Mutations in a nanobody designed against an Alistipes methyltransferase domain-containing protein

Target, a methyltransferase domain-containing protein from Alistipes: MSQYLTPDRTARQMAALAVRYFDNDSRIVDACCGTGQLTRALIAEGVHPSAIIGFDMDGDMIAIYERLYPTVDAMQMRFEDIDFRGENIIANPPFETAECIFFFDWLTKVQRSGDYAVLLLPHGFIDKQRPKTVQETIRHFIIHHRAPMQELFLRTNCRAEIVVLERL

Starting nanobody, numbered sequentially rather than by an antibody scheme: QVKLEESGGGLVQAGRSLRLSCAASEHLDNFKLMGWFRQAPGKERESVAVISIRFGVISYADSVKGRFTISRDNAKKTLYLQMNSLKPEDTAVYYCAAKGRGESGEYSWGQGTQVTVSS

Computed backbone of the complex, before any changes:
């Protein structure tokens, strides 16, 4: 599963949105944590490391993450295997359309009404009319925020946007 | 130094069940992760089931999902592995492991307990 590392300014913007929308008493899931760009930005915004857990399916990413953030809990897992009951989520999920749809399907299952997600998504993903499952999934959320990513990924021309969602 | 002591292994027929126990020398909340790993002859040690102590999230190997269940008893400082519908492929030495909070991030390991599943 291919993953592009979150650019630094973008990670800071996402973390700022997370602390605005997430309840300070709640836990935060970095669901596709990579080497920890979003986790680092959350800590810089004042989130206590004990409130954060990181997941990634790539064992090499988790090993680096744990070395960099030893007081933050982390597990090597595919996101679809994580069985939460209502969590606030920050993520830069895989950018391929089928993987994004799969991630959103998972998100609807693990979040409860009132939970928030701050996501980095391919530009225009949430506007797609095909496949119909994109709009069917998006209906489960209120879109509170959309902002274009100002930076470029190192190895691709993909345009991205930051999106804040609330589970209905 | 954390001490982990496994018990409950043995010889069992395919289709039957075993329950492994791991007694820890300290309170389980001192760990960030605990789990069960196994090593069959000629193979590398592999993860079987791992639990995040603080968050309660459980990761199972695909080969054991639906058959094995990890659980814990904080009062007894004990981690369990319930192994149902055992197969000969489950034959291995089973190790309890715990990863503490802090800089190291390395697992502490028990001595291991042998599980042998006969056909």
């Amino acid at each position: 599963m291919s993953q592009y590392l979150t650019p630094d300014r973008t990670a800071r913007q996402m973390a700022a949105l997370a602390v605005r929308y997430f309840d300070n008493d709640s836990r935060i899931v970095d669901a596709c944590c990579g080497t920890g760009q979003l986790t680092r930005a959350l800590i810089a915004e004042g989130v206590h490391p004990s409130a954060i857990i990181g997941f990634d399916m790539d064992g090499d990413m988790i090993a680096i993450y744990e070395r960099l953030y030893p007081t933050v809990d982390a597990m090597q897992m595919r996101f679809e295997d994580i069985d939460f009951r209502g969590e606030n989520i920050i993520a830069n999920p895989p950018f391929e359309t089928a993987e994004c749809i799969f991630f959103f399907d998972w998100l609807t299952k693990v979040q409860r009404s009132g939970d928030y997600a701050v996501l980095l998504l391919p530009h225009g993903f949430i506007d797609k009319q095909r496949p119909k499952t994109v709009q069917e999934t998006i209906r489960h959320f209120i879109i509170h925020h959309r902002a274009p990513m100002q930076e470029l990924f190192l190895r691709t021309n993909c345009r991205a946007e930051i999106v804040v969602l609330e589970r209905l | 130094q954390v001490k982990l002591e496994e018990s409950g292994g043995g010889l069992v027929q395919a289709g039957r069940s075993l329950r492994l126990s791991c007694a820890a020398s300290e309170h389980l909340d001192n760990f960030k992760l605990m789990g069960w790993f196994r090593q069959a002859p000629g193979k590398e040690r592999e993860s079987v089931a791992v639990i995040s102590i603080r968050f309660g999230v459980i990761s199972y190997a695909d080969s054991v999902k639906g058959r094995f269940t990890i659980s814990r008893d904080n009062a007894k400082k004990t981690l369990y592995l319930q192994m149902n519908s055992l197969k000969p492929e489950d034959t291995a030495v089973y190790y309890c492991a715990a990863k503490g909070r802090g800089e190291s991030g390395e697992y502490s390991w028990g001595q291991g307990t042998q599980v042998t599943v006969s056909s």

All structures and outcomes here are computed predictions, and none has been checked by experiment.

Trial 1. The CDR2 mutation p.Val50Thr came out behind the starting design, the first parent, in the prediction. Valine and threonine both only grazed target Met75, and the variant gained a hydrogen bond from binder Ser52 to target Asp73. These contacts do not explain the loss, though a hydroxyl may suit the methionine's surroundings less well than a methyl group.

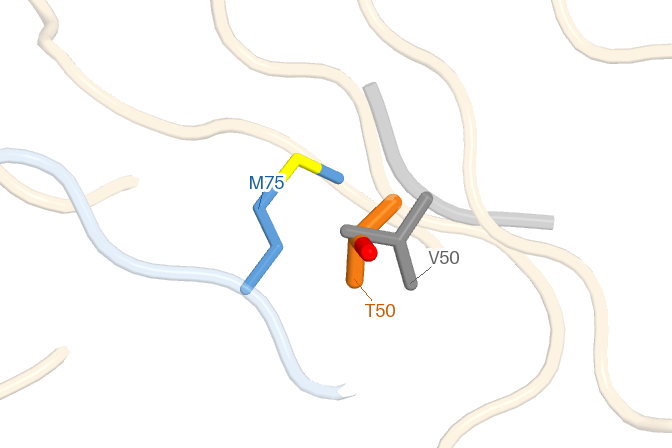
Position 50 in p.Val50Thr beside target Met75, with the old side chain in gray, the new one in orange and the target in blue. Here and below, any dashes link polar atoms that lie close in one sampled model; the text goes by what most predictions agree on, which may be fewer bonds.

Trial 2. In CDR3, p.Gly100Arg left the prediction essentially unchanged. Neither residue made a lasting contact with the target, so the added charge found no partner. Binder Lys32 stopped packing against target Asp73, at no apparent cost. The parent was kept.

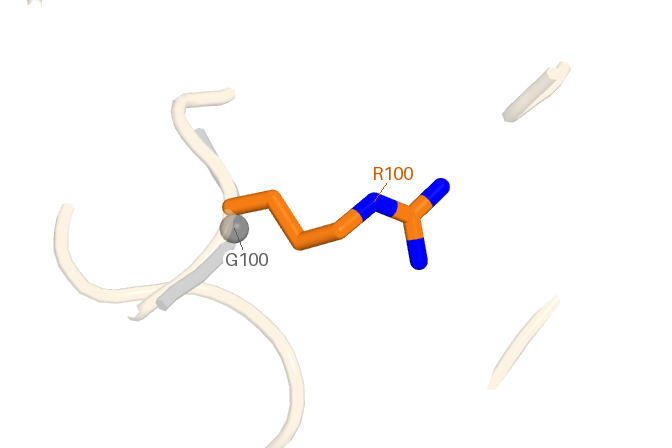
The site of p.Gly100Arg, with no target residue near enough to draw.

Trial 3. Together, p.Ser52Tyr, p.Phe55Trp and p.Gly56Asn, all in CDR2, produced a large predicted loss. In the parent, binder Ser52 lay lightly against target Ile53, Asp73 and Met75, binder Phe55 packed against target Arg27, Ile52, Ile53 and Asp73, and binder Gly56 had no regular partner. The variant could not be placed reliably on the target. Crowding or an altered loop shape was plausible, but no single mutation could be blamed.

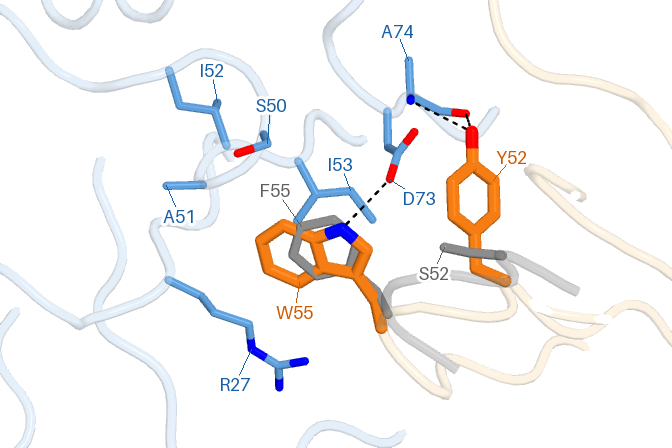
The p.Phe55Trp and p.Ser52Tyr side chains with target Arg27, Ile52, Ile53 and Asp73 among their neighbors.

Trial 4. Also in CDR2, p.Ile58Thr was computed to be neutral. Both side chains merely brushed target Met77, suggesting that the interface drew little from isoleucine's hydrophobic bulk. The parent stayed as it was.

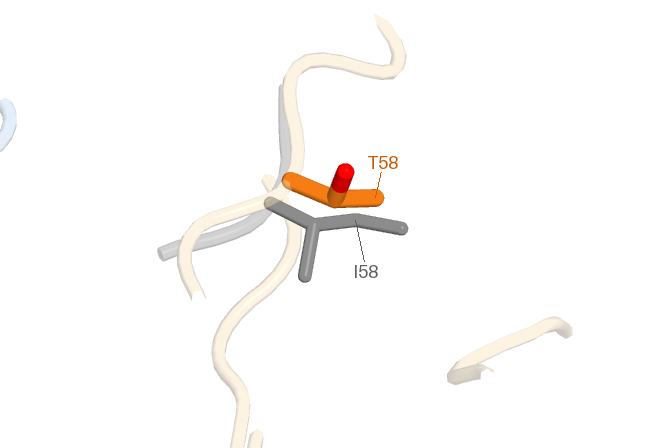
The site of p.Ile58Thr, where no target residue is close enough to appear.

Trial 5. On its own, p.Phe55Ile came out far behind in the prediction. Isoleucine kept the packing against target Arg27 and Ile53 but lost that against Ile52 and Asp73. A new hydrogen bond from binder Lys32 to the target Val72 backbone and a salt bridge from binder Arg54 to target Asp73 did not compensate. A broad, flat ring probably covered this patch better than a small branched side chain could.

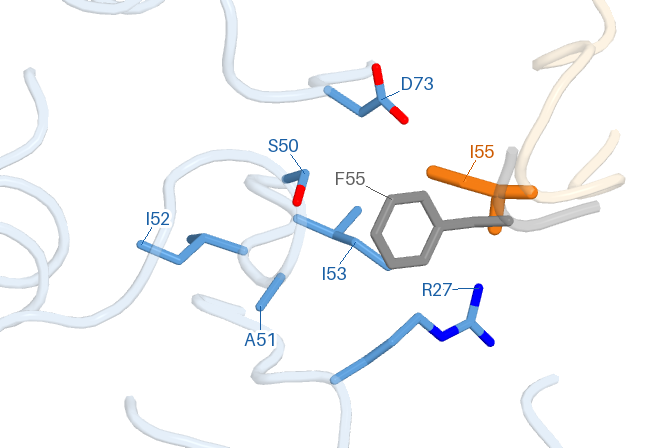
Position 55 in p.Phe55Ile, with target residues including Arg27, Ile52, Ile53 and Asp73.

Trial 6. The CDR3 mutation p.Gly102Ser made no appreciable difference to the prediction and was not kept. Serine, like glycine, only skimmed target Pro70, and its hydroxyl added no hydrogen bond across the interface.

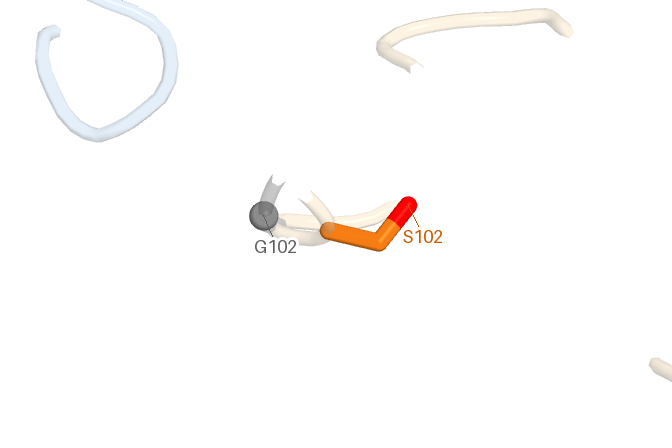
The site of p.Gly102Ser, with no target residue within drawing range.

Trial 7. The combination of p.Ser52Glu and p.Phe55Leu in CDR2 with p.Gly102Ala in CDR3 was computed to be strongly unfavorable. No trustworthy binding position emerged, so the new contacts could not be read. Glutamate would have brought a negative charge near target Asp73, and leucine removed the aromatic ring, as isoleucine had in trial 5. Either could have contributed, but the three mutations were not separated.

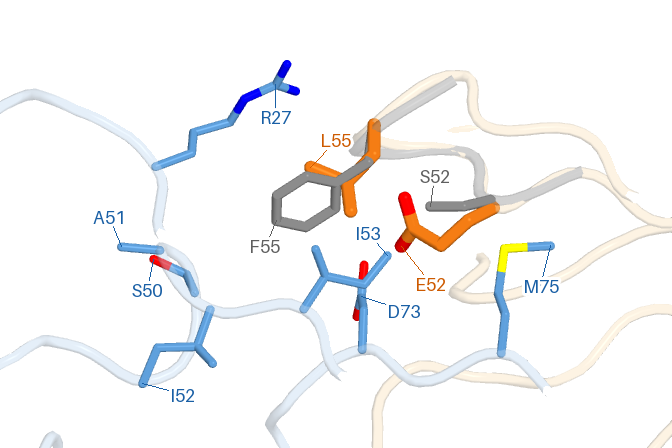
The p.Phe55Leu and p.Ser52Glu side chains laid onto the parent's pose, near target Arg27, Ile53, Asp73 and Met75.

Trial 8. In CDR1, p.Leu33Phe gave a predicted loss. Leucine had packed against target Met75, and phenylalanine extended that packing to Asp73 and Ala74 on the same strand. More contact was therefore no guarantee of improvement. The ring may have fitted awkwardly, or covered polar groups without offering them a hydrogen bond.

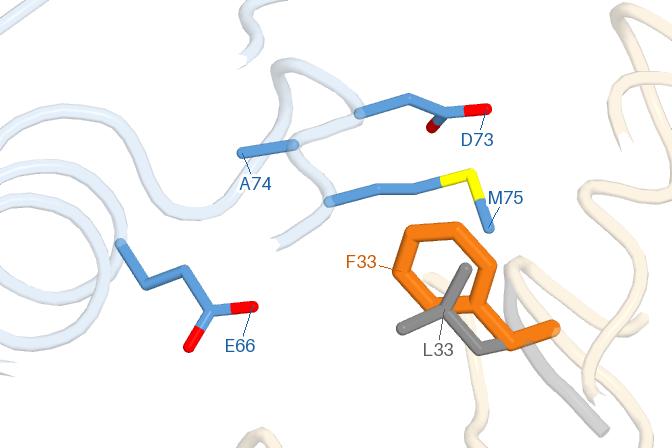
Position 33 in p.Leu33Phe with target Glu66, Asp73, Ala74 and Met75.

Trial 9. Combining p.Leu33Lys in CDR1, p.Phe55Trp in CDR2 and p.Gly100Glu in CDR3 gave a predicted gain, and all three passed into the new parent. Binder Lys33 traded leucine's packing on target Met75 for a salt bridge to Glu66 and a hydrogen bond to the Ala74 backbone. Binder Trp55 kept phenylalanine's partners, reached target Phe84 and hydrogen-bonded to target Asp73, which an indole NH can do and a phenyl ring cannot. Binder Glu100 made no persistent contact. Elsewhere, binder Ser59 gained a hydrogen bond to the target Gln76 backbone, while binder Val57 lost its packing on Met75. The contacts pointed to Lys33 and Trp55, though neither was tried alone. Tryptophan was evidently tolerated here, shifting suspicion in trial 3 toward the accompanying mutations.

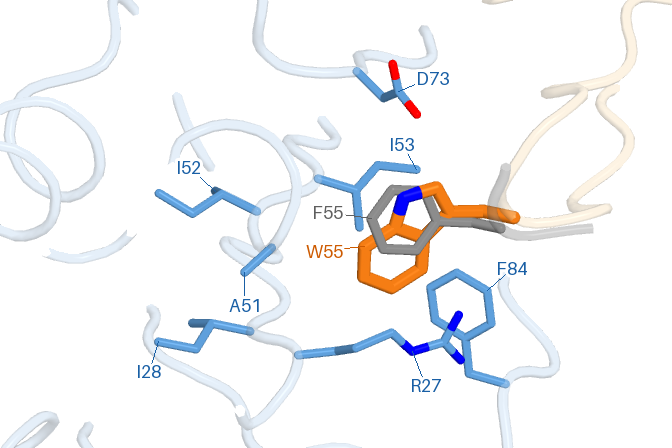
Position 55 in p.Phe55Trp, with target residues including Arg27, Ile52, Ile53, Asp73 and Phe84.

Trial 10. The CDR3 mutation p.Gly105Val came out ahead in the prediction and was carried forward. Glycine had made no sustained contact, whereas valine lightly touched target Glu66 and Arg67, on a helix, and Pro70 in the following loop. Such faint contacts explained the gain only in part. Replacing a flexible glycine may also have steadied CDR3.

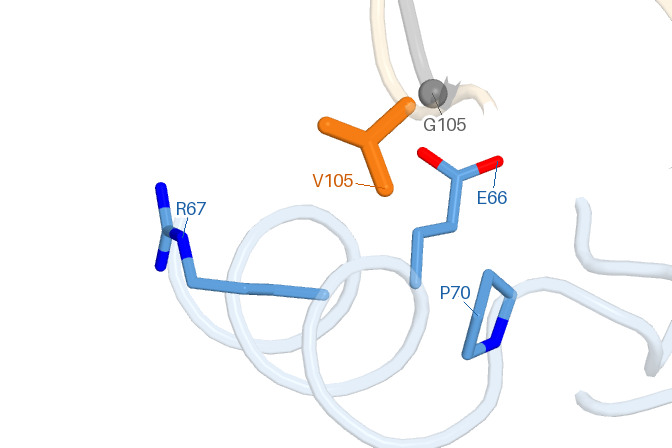
Position 105 in p.Gly105Val with target Glu66, Arg67 and Pro70.

Trial 11. A large predicted loss followed p.Ser52His in CDR2. Serine in this parent packed against target Met75. Histidine kept that contact and both packed against and hydrogen-bonded to target Asp73. Around it, binder Arg54 gained a salt bridge to Asp73 and binder Glu103 packed on target Pro70, but binder Arg101 lost its bridge to Asp73 and Trp55 lost its packing on target Ile52. The larger side chain seemed to win its own contacts by disturbing a better arrangement.

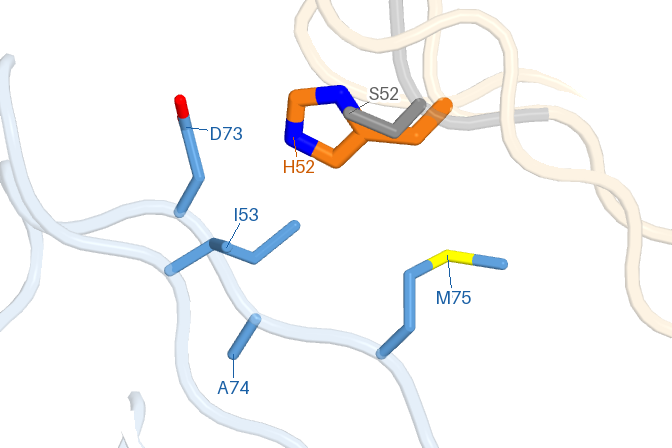
Position 52 in p.Ser52His with target Ile53, Asp73, Ala74 and Met75.

Trial 12. In CDR1, p.Lys32Phe was computed to be unfavorable. Lysine had hydrogen-bonded to the backbone of target Pro70, while phenylalanine packed against target Asp73 instead. The likely cost was the exchange of a polar anchor for a nonpolar ring beside an acidic residue.

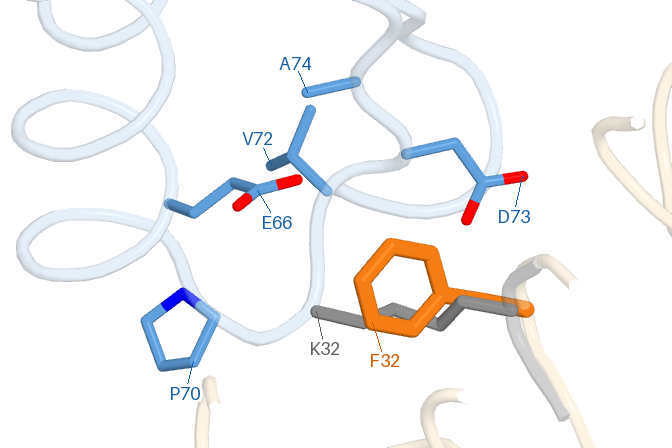
Position 32 in p.Lys32Phe with target Glu66, Pro70, Val72, Asp73 and Ala74.

Trial 13. With p.Glu103Tyr in CDR3, the prediction stayed about level. Glutamate had only grazed target Pro70 and Thr71, and tyrosine packed against both. Aromatic rings often sit well on proline, so the contacts leave the lack of benefit unexplained. The mutation was not kept.

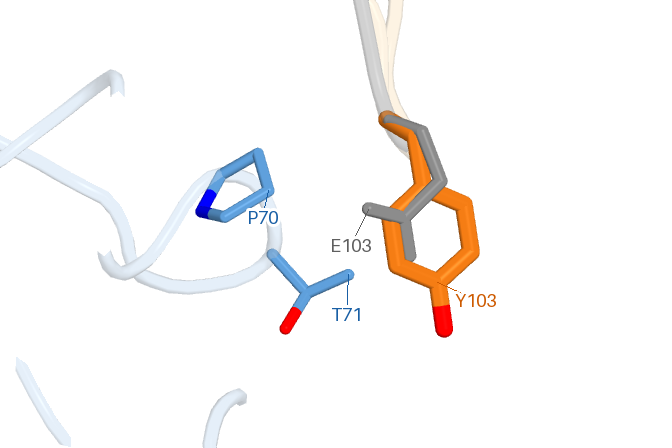
Position 103 in p.Glu103Tyr with target Pro70 and Thr71.

Trial 14. The CDR2 mutation p.Ser52Arg fell far behind the parent in the prediction. Where serine had rested against target Met75, arginine left the complex without a dependable modelled arrangement, although its charge complemented nearby target Asp73. Tyrosine, glutamate, histidine and arginine had now all appeared here in variants with large predicted losses, the last two as single mutations. Given their differing charges, lack of room was the simplest inference.

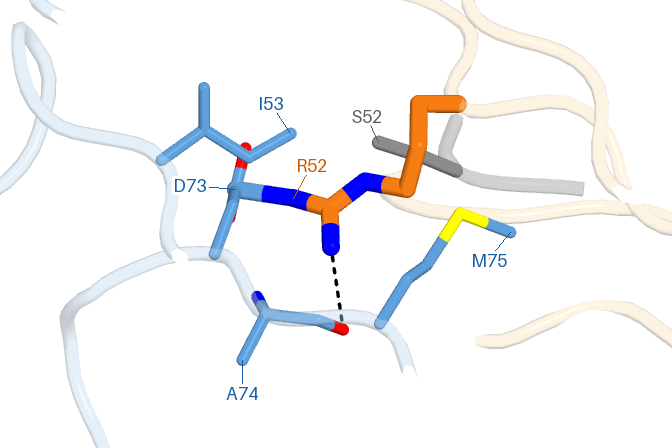
Position 52 in p.Ser52Arg with target Ile53, Asp73, Ala74 and Met75.

Trial 15. In CDR3, p.Lys99Met was computed to be favorable and was kept. Lysine had formed a salt bridge with target Glu66, and methionine packed against that residue instead. Binder Val105 also settled more closely against target Glu66 and Pro70. Since binder Lys33 already paired with Glu66, a second positive charge may have been redundant, and a neutral side chain of similar length may have let CDR3 sit more snugly.

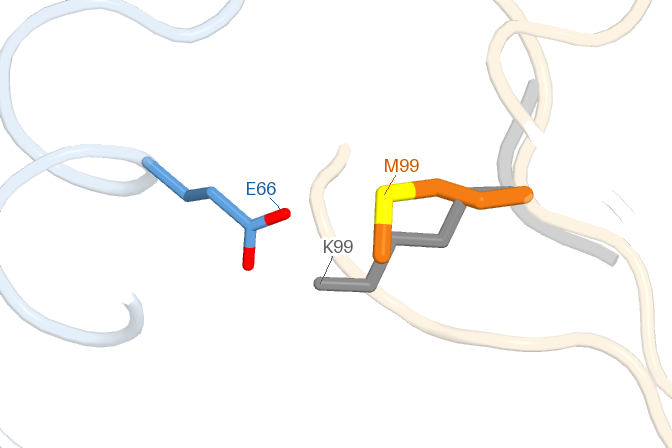
Position 99 in p.Lys99Met with target Glu66.

The best design overall carried p.Leu33Lys, p.Phe55Trp, p.Lys99Met, p.Gly100Glu and p.Gly105Val. It came out far ahead of the starting design in the prediction, with a confidently modelled interface.

Final nanobody: QVKLEESGGGLVQAGRSLRLSCAASEHLDNFKKMGWFRQAPGKERESVAVISIRWGVISYADSVKGRFTISRDNAKKTLYLQMNSLKPEDTAVYYCAAMERGESVEYSWGQGTQVTVSS

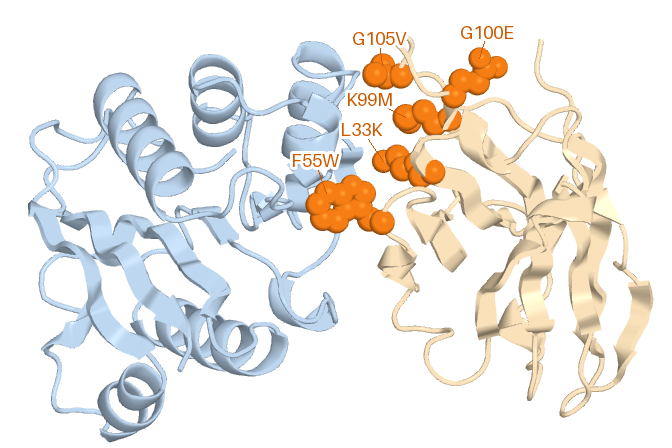
The whole final complex, with the target in pale blue, the binder in pale orange and the side chains that differ from the start as orange spheres.

Against this target, the predictions favored a large aromatic side chain at binder position 55. In the final model, Trp55 packed against target Arg27, Val29, Ala51, Ile52, Ile53 and Asp73 and hydrogen-bonded to Asp73. Close by, they favored a small residue at position 52 and valine over threonine at 50, both resting on target Met75.

Around target Glu66, Pro70 and Asp73, the preferred pattern mixed polar anchors with modest nonpolar packing. Binder Lys32 bonded to the Pro70 backbone, Lys33 to Glu66 and the Ala74 backbone, and Arg101 to Asp73, while Met99 packed on Glu66 and Val105 on Glu66 and Pro70.

Other contacts were present but never probed. Binder Arg54 bonded to the target Ser50 backbone, Val57 packed on target Phe55, Met77 and Phe84, and Ser59 on Met77. Framework Asp62 and Lys65 formed salt bridges with target Arg78 and Asp81, respectively, each also lying near a like charge. The single mutations at binder positions 58, 100, 102 and 103 mattered little.

The predictions argued against enlarging binder residue 52, giving up the ring at 55, or placing phenylalanine at 32 or 33, even where such a mutation added contacts.